Editing a nanobody against a Kribbella SseB-like protein

The target is a type III secretion system SseB-like protein from Kribbella, or possibly one domain of it.

Target sequence: MSEYLVAPMEEPDWVVSAEELAAALRERWPLARVGLGAVEGSSMLLEALIPLQPAPRELGVALSGTGQAVTLEPADLEAAAEFAVWFAGTLLPGRGIHLIEPGSMRSVEIVAGVSADEVRAGLT

Starting nanobody: QVQLVESGGGLVQAGGSLRLSCAASGFTITSGIWYWYRQAPGKEREWVAAILVVVGLIEYADSVKGRFTISRDNAKNTVYLQMNSLKPEDTAVYYCYVKGRGNYWGQGTQVTVSA

Backbone model:
């Protein structure tokens, strides 16, 4: 099972609204199961589970308590790259954000106009 | 002008400890990914520890897990590497490196671990 992080490298002056992220997630992935606010034992502002094709692939999404980082677990690289591009373009246009593989600390910047394939290539 | 200056290297017997410091100027340690790398004679440079400072993510190379600890002191604008249970295989020049709004290397500090 793989884990990825979507995070800034510069101290951000922004916070992602959990409510806006939830709405965007449901629009993009209508079958996503999205929960807002603290779940018992959780400090995350949002947690979501997105069924992907082919089953039983899933993308788990958690917005950190600061609203400034997203953990992707479970995730494969293809799903993480697609999420990162969508997330940056939809919620943080023009902001510096990176997809990071924690186990290796490899990272790729999500620049304007980048494709998910380019992001995935930057981590392989 | 960004400068990274390592210090704290030296000669130590196996089983001993050292703390390396990376003092930064022209770049605050509140951003970027900060790495410690090392290079033994005749070998390629390898990373040993890293911290993504904005979120506090820390990772280590397998060869140093449980023995080395990366940390920071924002007031001193300094990143540290605490090295415990040192082995002769840890002998190398240790470099501080930052990836972020530019990529910068320090000059390195020699660590020598004698049998």
């Amino acid at each position: 099972m793989s884990e990825y992080l979507v995070a800034p490298m510069e101290e951000p002056d922004w916070v992602v609204s959990a409510e806006e992220l939830a709405a965007a997630l449901r629009e993009r992935w209508p079958l996503a199961r999205v929960g807002l606010g603290a779940v018992e034992g959780s400090s995350m502002l949002l947690e979501a589970l997105i069924p992907l094709q082919p089953a039983p692939r899933e993308l788990g999404v958690a917005l950190s308590g600061t609203g400034q980082a997203v953990t992707l677990e479970p995730a494969d690289l293809e799903a993480a790259a697609e999420f990162a591009v969508w997330f940056a373009g939809t919620l943080l246009p023009g902001r510096g954000i990176h997809l990071i593989e924690p186990g290796s600390m490899r990272s790729v910047e999500i620049v304007a106009g980048v494709s998910a394939d380019e992001v995935r290539a930057g981590l392989t | 002008q960004v400068q990274l200056v390592e210090s704290g290297g030296g000669l130590v017997q196996a089983g001993g400890s050292l703390r390396l410091s990376c003092a930064a100027s022209g770049f605050t340690i509140t951003s970027g990914i900060w790495y410690w790398y090392r290079q033994a004679p005749g070998k390629e440079r390898e990373w040993v520890a890293a911290i993504l400072v904005v979120v506090g993510l820390i990772e280590y190379a397998d060869s140093v897990k449980g023995r080395f600890t990366i940390s920071r002191d924002n007031a001193k604008n300094t990143v540290y590497l605490q090295m415990n249970s040192l082995k002769p295989e840890d002998t190398a020049v240790y470099y501080c490196y930052v990836k972020g709004r530019g990529n910068y290397w320090g000059q390195g500090t020699q660590v020598t671990v004698s049998a």

Numbering runs sequentially along each chain, without an antibody scheme. The target site comprises strand residues L5, A7, I100, M105 and S107, with loop residues P8 to E11, A69 and P102 to S104.

At the start, binder I33, L52 and V54 gather around target M9, whose backbone hydrogen-bonds with that of binder G32. Binder A50, L57 and E59 meet target M105, while binder K99 and R101 reach target S107 and E10, respectively.

Each round edits the template, meaning the best design so far. All structures, and all gains, losses and neutral effects, are computational estimates rather than measurements.

Round 1. Are L52M and G100E together good or bad for binding?

Prediction: Bad. In the template, L52 in CDR2 rests against target M9, and G100 in CDR3 only grazes it. The variant cannot be placed reliably, so its contacts are unknown. Methionine may fit less snugly than branched leucine, or glutamate may be unwelcome near the target's acidic loop. Neither edit is kept.

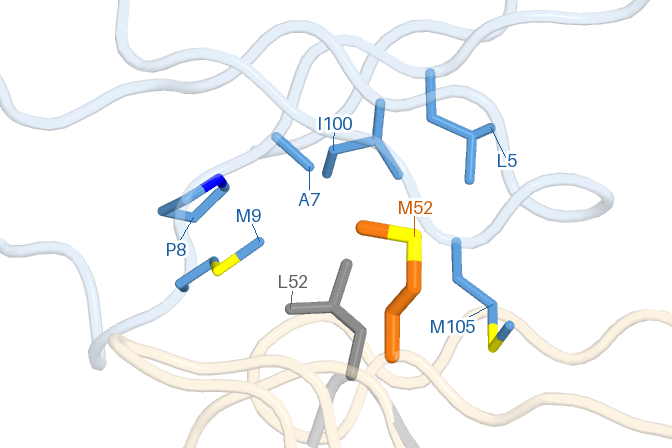
L52M near target M9, I100 and M105, with the old side chain gray, the new one orange and target residues blue. Dashes in these pictures mark polar contacts in a single prediction; the discussion ignores those that don't recur across predictions.

Round 2. Would V54R with L57V help or hurt the interaction?

Prediction: Hurt, badly. Within the binder's CDR2, V54 lies along target M9, E10 and E11, and L57 covers target P102 and M105. No dependable pose emerges after the edits. Arginine could complement the glutamates but may be too bulky, while valine may fall short of leucine's reach. The template stands.

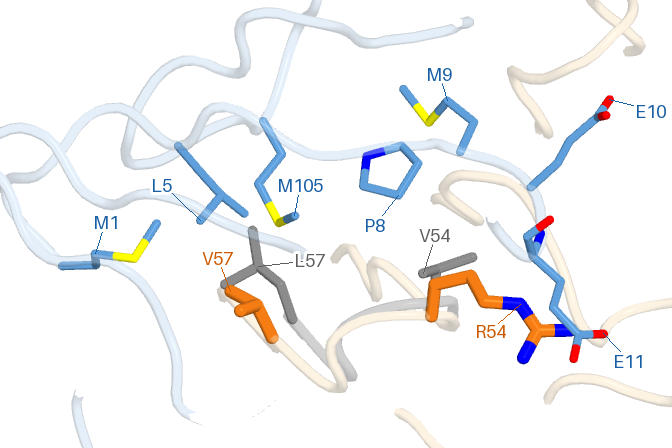
V54R and L57V with target M9, E10, E11 and M105.

Round 3. Would I33W with V55L hurt how this binder sticks to the target?

Prediction: Yes, it is expected to hurt a great deal. Binder I33 in CDR1 sits against target M9, while V55 in CDR2 just brushes target L5, A7 and A69. Both edits add bulk, and the variant's placement is uncertain. Crowding by tryptophan is plausible, though the pair does not isolate it. Both are dropped.

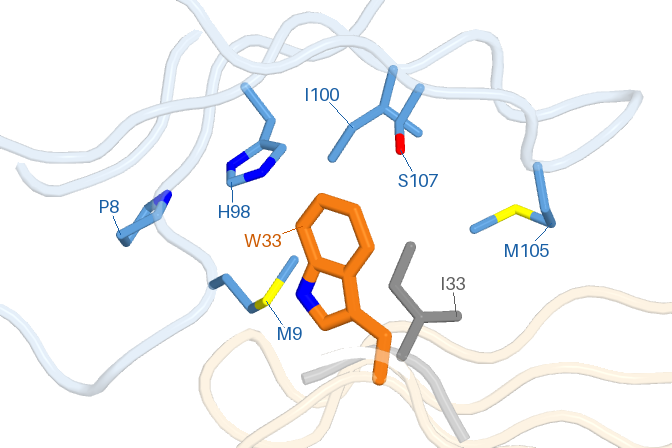
I33W with target M9, I100, M105 and S107.

Round 4. What is the binding consequence of I33V alone?

Prediction: Reduced binding. Valine preserves isoleucine's branching but has one carbon fewer. With no trustworthy pose to inspect, the likely reading is that the binder needs that extra reach to meet target M9. I33 stays.

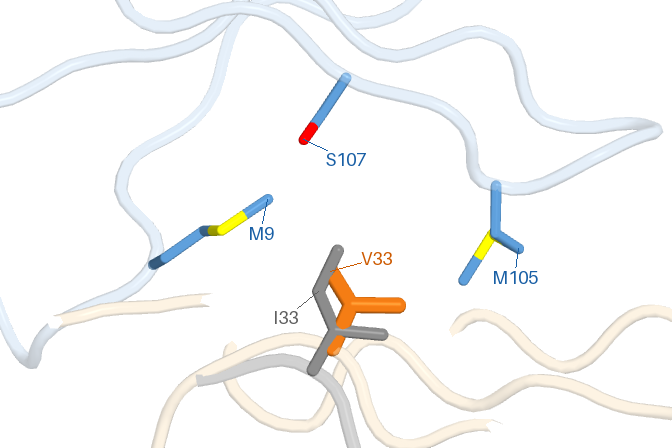
I33V with target M9, M105 and S107.

Round 5. Would Y35I with K99H make the binder better?

Prediction: Probably not; it looks worse. Binder Y35 in CDR1 skims target M105, and K99 in CDR3 hydrogen-bonds to target S107. The new contacts are unresolved. The shorter histidine may miss that bond, though losing the tyrosine ring could also matter. The template is unchanged.

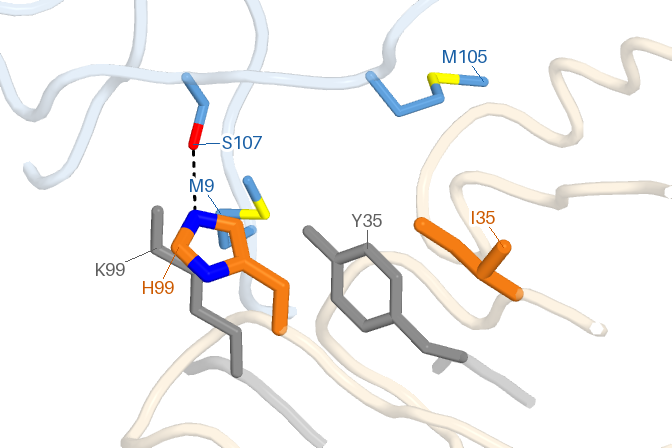
K99H and Y35I with target M9, M105 and S107.

Round 6. Good or bad for binding: I33P with L52F?

Prediction: Very bad. Binder I33 and L52 both press on target M9 in the template, and the variant finds no convincing pose. Proline constrains the backbone and removes its amide hydrogen, while phenylalanine brings a broad, rigid ring. Either could spoil the fit around the methionine, and neither is kept.

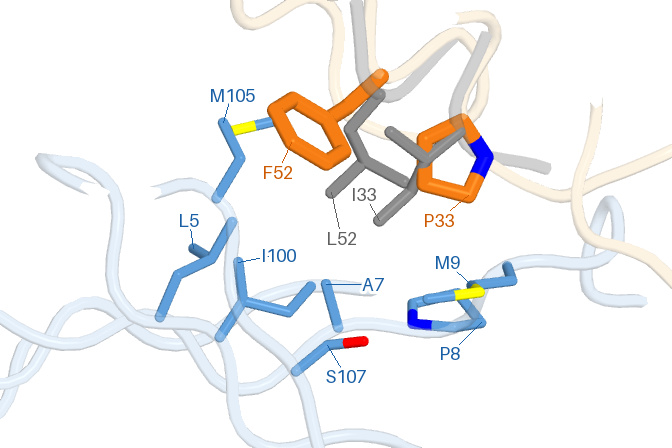
L52F and I33P, laid onto the template's pose, with target M9, I100 and M105.

Round 7. Would I33T with G100D help or hurt the interaction?

Prediction: Hurt, by a wide margin. Threonine puts a hydroxyl where binder I33 offers hydrocarbon to target M9. Aspartate adds size and negative charge where binder G100 scarcely meets that residue. The complex is too uncertain to read, but poorer nonpolar contact and repulsion from target E10 are both possible. The pair is discarded.

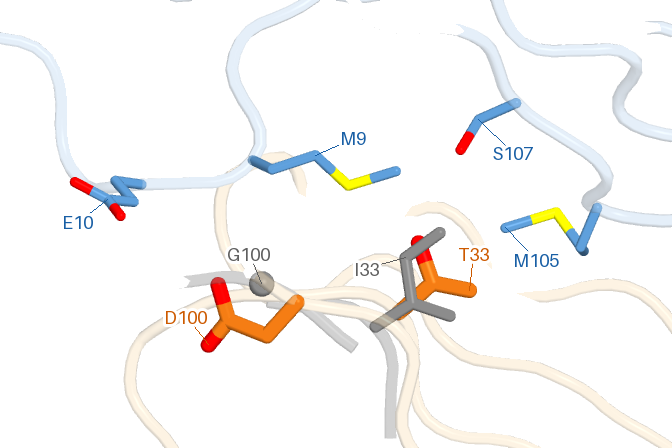
I33T and G100D with target M9, E10 and M105.

Round 8. Would V54T with R101K hurt how the binder sticks?

Prediction: No, it should actually help. Threonine is shaped like valine but can hydrogen-bond, and binder T54 bonds to the backbone of target P8. It lies against target P8, M9 and E10, giving up E11. In CDR3, K101 preserves arginine's packing and salt bridge with target E10. The new bond is an appealing explanation, but neither edit is tested alone. Both enter the template.

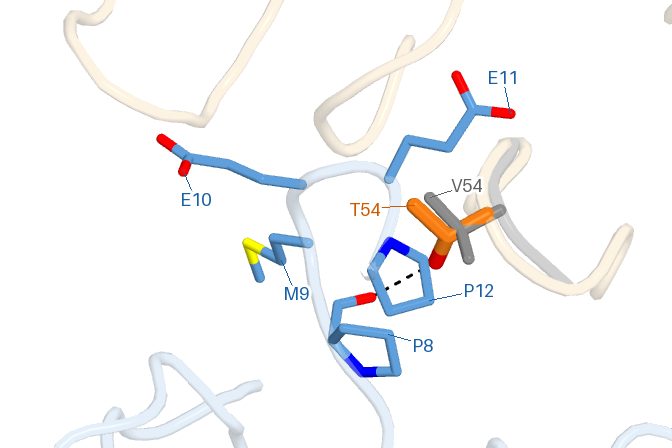
V54T with target P8, M9, E10 and E11.

Round 9. What does T54A mean for binding?

Prediction: Reduced binding. Alanine lacks the hydroxyl that bonds to the backbone of target P8 and offers less surface to the loop. No reliable pose is available, but those losses plausibly account for the decline. T54 remains.

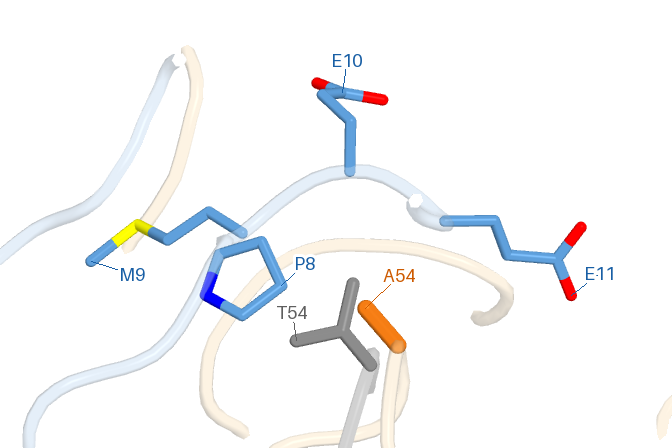
T54A with target P8 through E11.

Round 10. Would Y35Q make the binder better?

Prediction: Probably not; it looks unchanged. Binder Y35 makes only glancing contact with target M105, and glutamine makes no lasting contact with the target. The ring seems to contribute little in this template, which keeps Y35.

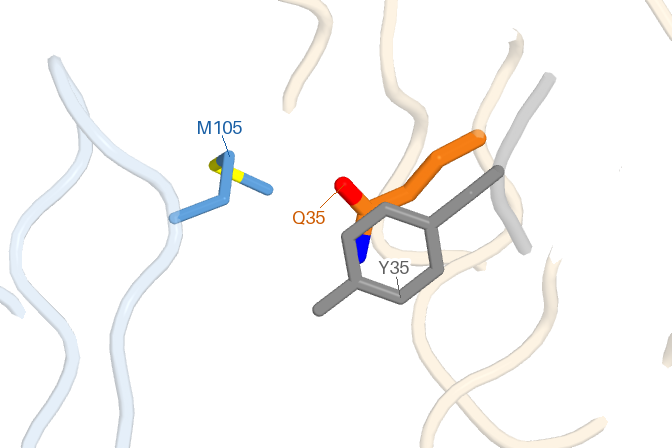
Y35Q with target M105.

Round 11. Is L57I good or bad for binding?

Prediction: Bad. In the current template, L57 spans target L5, P102 and M105, whereas isoleucine reaches only L5. Binder I33 picks up contact with target M105, apparently without making up the loss. The two side chains are isomers, suggesting that leucine's branch, farther from the backbone, suits this patch better. L57 stays.

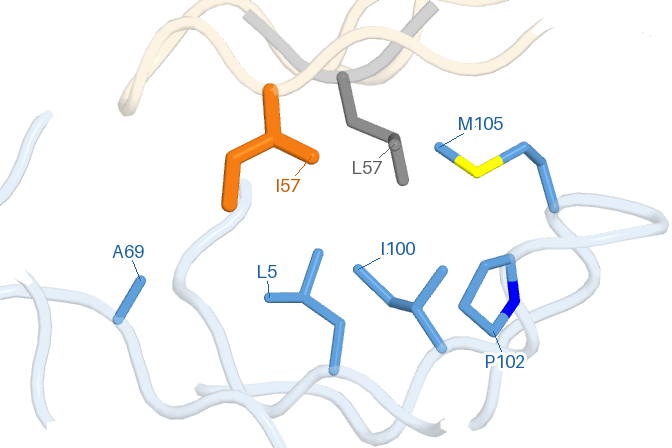
L57I with target L5, P102 and M105.

Round 12. Would S31N with I51V help or hurt the interaction?

Prediction: Help. In CDR1, N31 retains serine's contact with target E10 and adds a hydrogen bond to the backbone of target E11. Binder position 51 in CDR2 hardly meets target M105 before or after. The longer reach of the amide may explain the gain, although a contribution from V51 cannot be excluded. Both are carried forward.

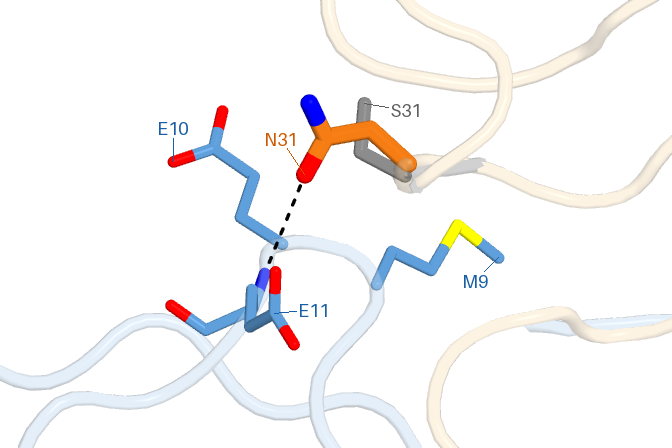
S31N with target M9, E10 and E11.

Round 13. Would T54N hurt the binder's hold on the target?

Prediction: Yes, it is expected to hurt severely. Binder T54 fits against target P8 to E10 while bonding to the P8 backbone; the variant has no credible placement. Asparagine can also hydrogen-bond, so polarity alone seems insufficient, and threonine's compact, branched shape probably matters. T54 is retained.

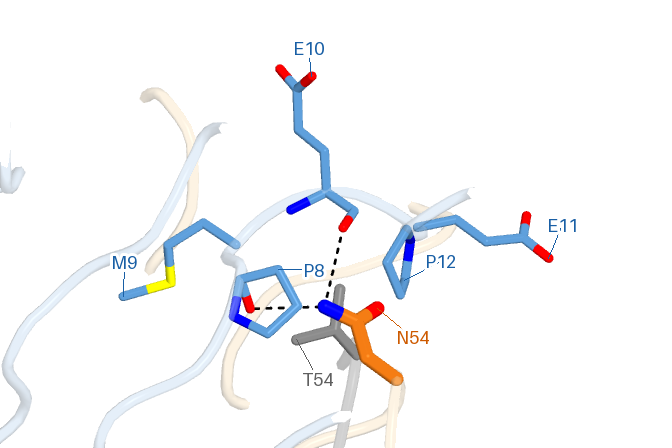
T54N with target P8 through P12.

Round 14. How does E59N affect binding?

Prediction: Enhanced binding. Binder E59 in CDR2 leans on target P102 and M105. Asparagine keeps the M105 contact and hydrogen-bonds to the P102 backbone, while binder L52 gains contact with target I100. An amide can donate a hydrogen bond to a backbone carbonyl, which a charged glutamate cannot, and this probably underlies the gain. N59 joins the template.

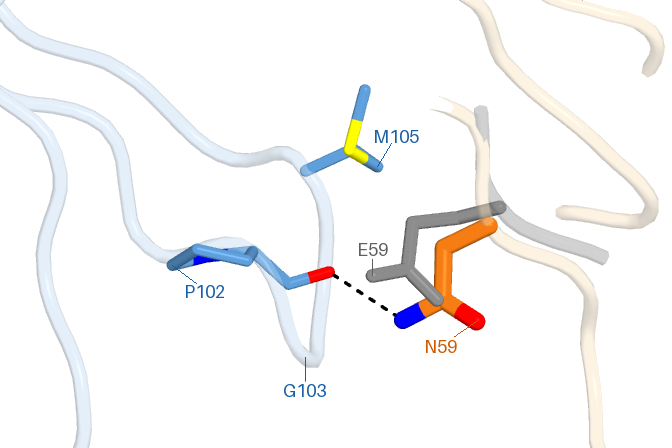
E59N with target P102, G103 and M105.

Round 15. Would N31D with T54A make the binder better?

Prediction: Probably not; it looks far worse. Binder D31 still touches target E10, but now sets like charges side by side and loses the bond to target E11. Binder A54 meets target P8 and E10 without the backbone bond or the M9 contact, although binder V55 gains contact with target A7. T54A alone is unfavorable in round 9, and repulsion may add to its cost. Neither is kept.

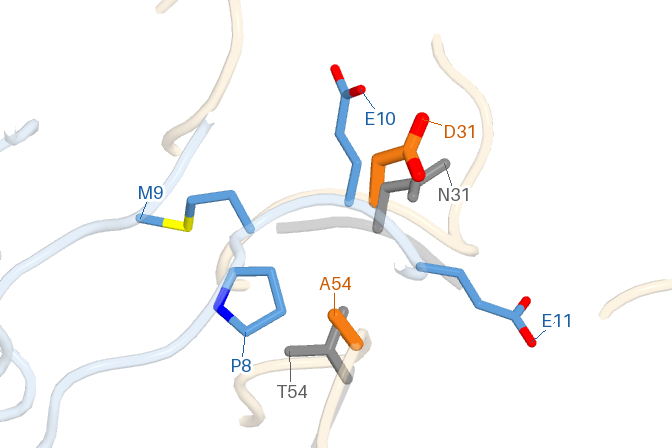
T54A and N31D with target P8 through E11.

Round 16. Good or bad for binding: I33Y with L57A?

Prediction: Very bad. Tyrosine puts a large ring where binder I33 meets target M9, and alanine removes most of the side chain covering target P102 and M105. The resulting pose is uncertain, but crowding at one position and a gap at the other would fit earlier rounds. The template stands.

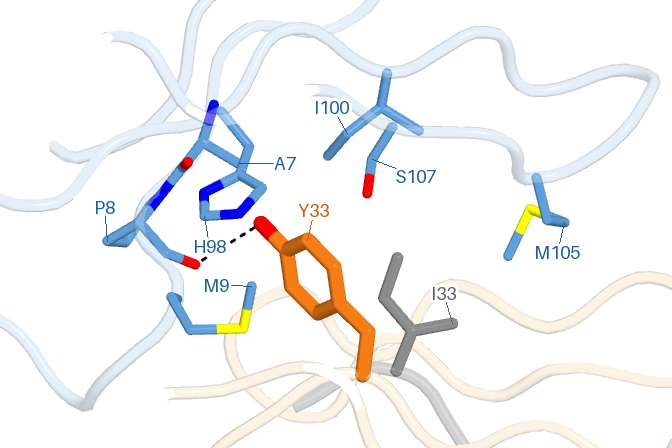
I33Y with target M9, I100, M105 and S107.

Round 17. Would N31K with L57F help or hurt the interaction?

Prediction: Hurt, greatly. Binder K31 touches target E10 without forming a salt bridge, and the bond to target E11 disappears. Binder F57 keeps target P102 and M105 and adds L5, but binder L52 loses target I100. The missing bond, or a ring that displaces neighboring packing, may outweigh the added contact. Both are dropped.

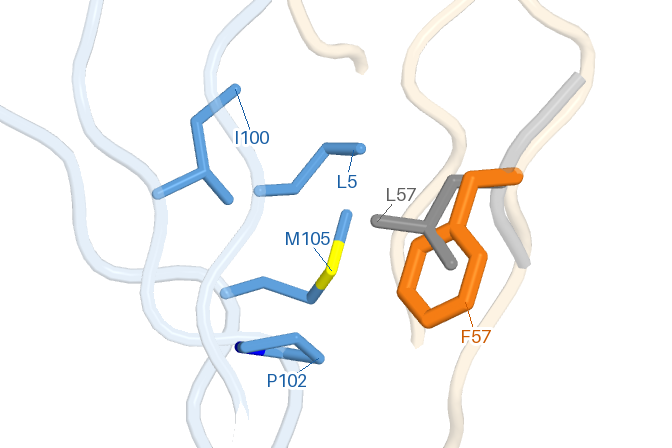
L57F with target L5, I100, P102 and M105.

The best design is the template from round 14, carrying S31N, I51V, V54T, E59N and R101K. It is predicted to be far better than the start, with moderate confidence in its interface.

Final nanobody: QVQLVESGGGLVQAGGSLRLSCAASGFTITNGIWYWYRQAPGKEREWVAAVLVTVGLINYADSVKGRFTISRDNAKNTVYLQMNSLKPEDTAVYYCYVKGKGNYWGQGTQVTVSA

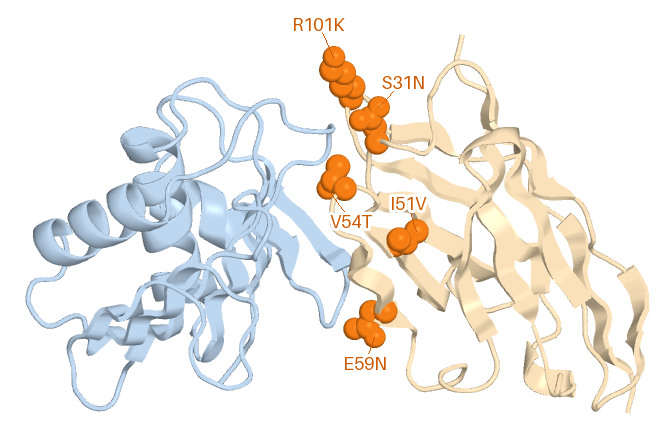
The final complex, with the target pale blue, the binder pale orange and side chains that differ from the start as orange spheres.

For this target, the predictions favor closely fitted nonpolar side chains around its M9 and M105. Binder I33 and L52 serve the first, and L57, A50 and framework W47 the second. Even the modest edits I33V and L57I weaken predicted binding. Binder Y35 also rests on target M105 and bonds to its backbone in the final model, so its earlier tolerance of glutamine may not carry over.

Around that core, they favor small, neutral polar side chains that reach the target's backbone: binder T54 to P8, N31 to E11 and N59 to P102. The final model also keeps the backbone bond from binder G32 to target M9, with binder K99 bonding to target S107 and a positive charge at binder 101 pairing with target E10.

They argue against alanine or asparagine at binder 54. Aromatic rings at binder 33, 52 or 57 and charges at binder 31, 54 or 100 also look best avoided, though that evidence comes only from paired edits.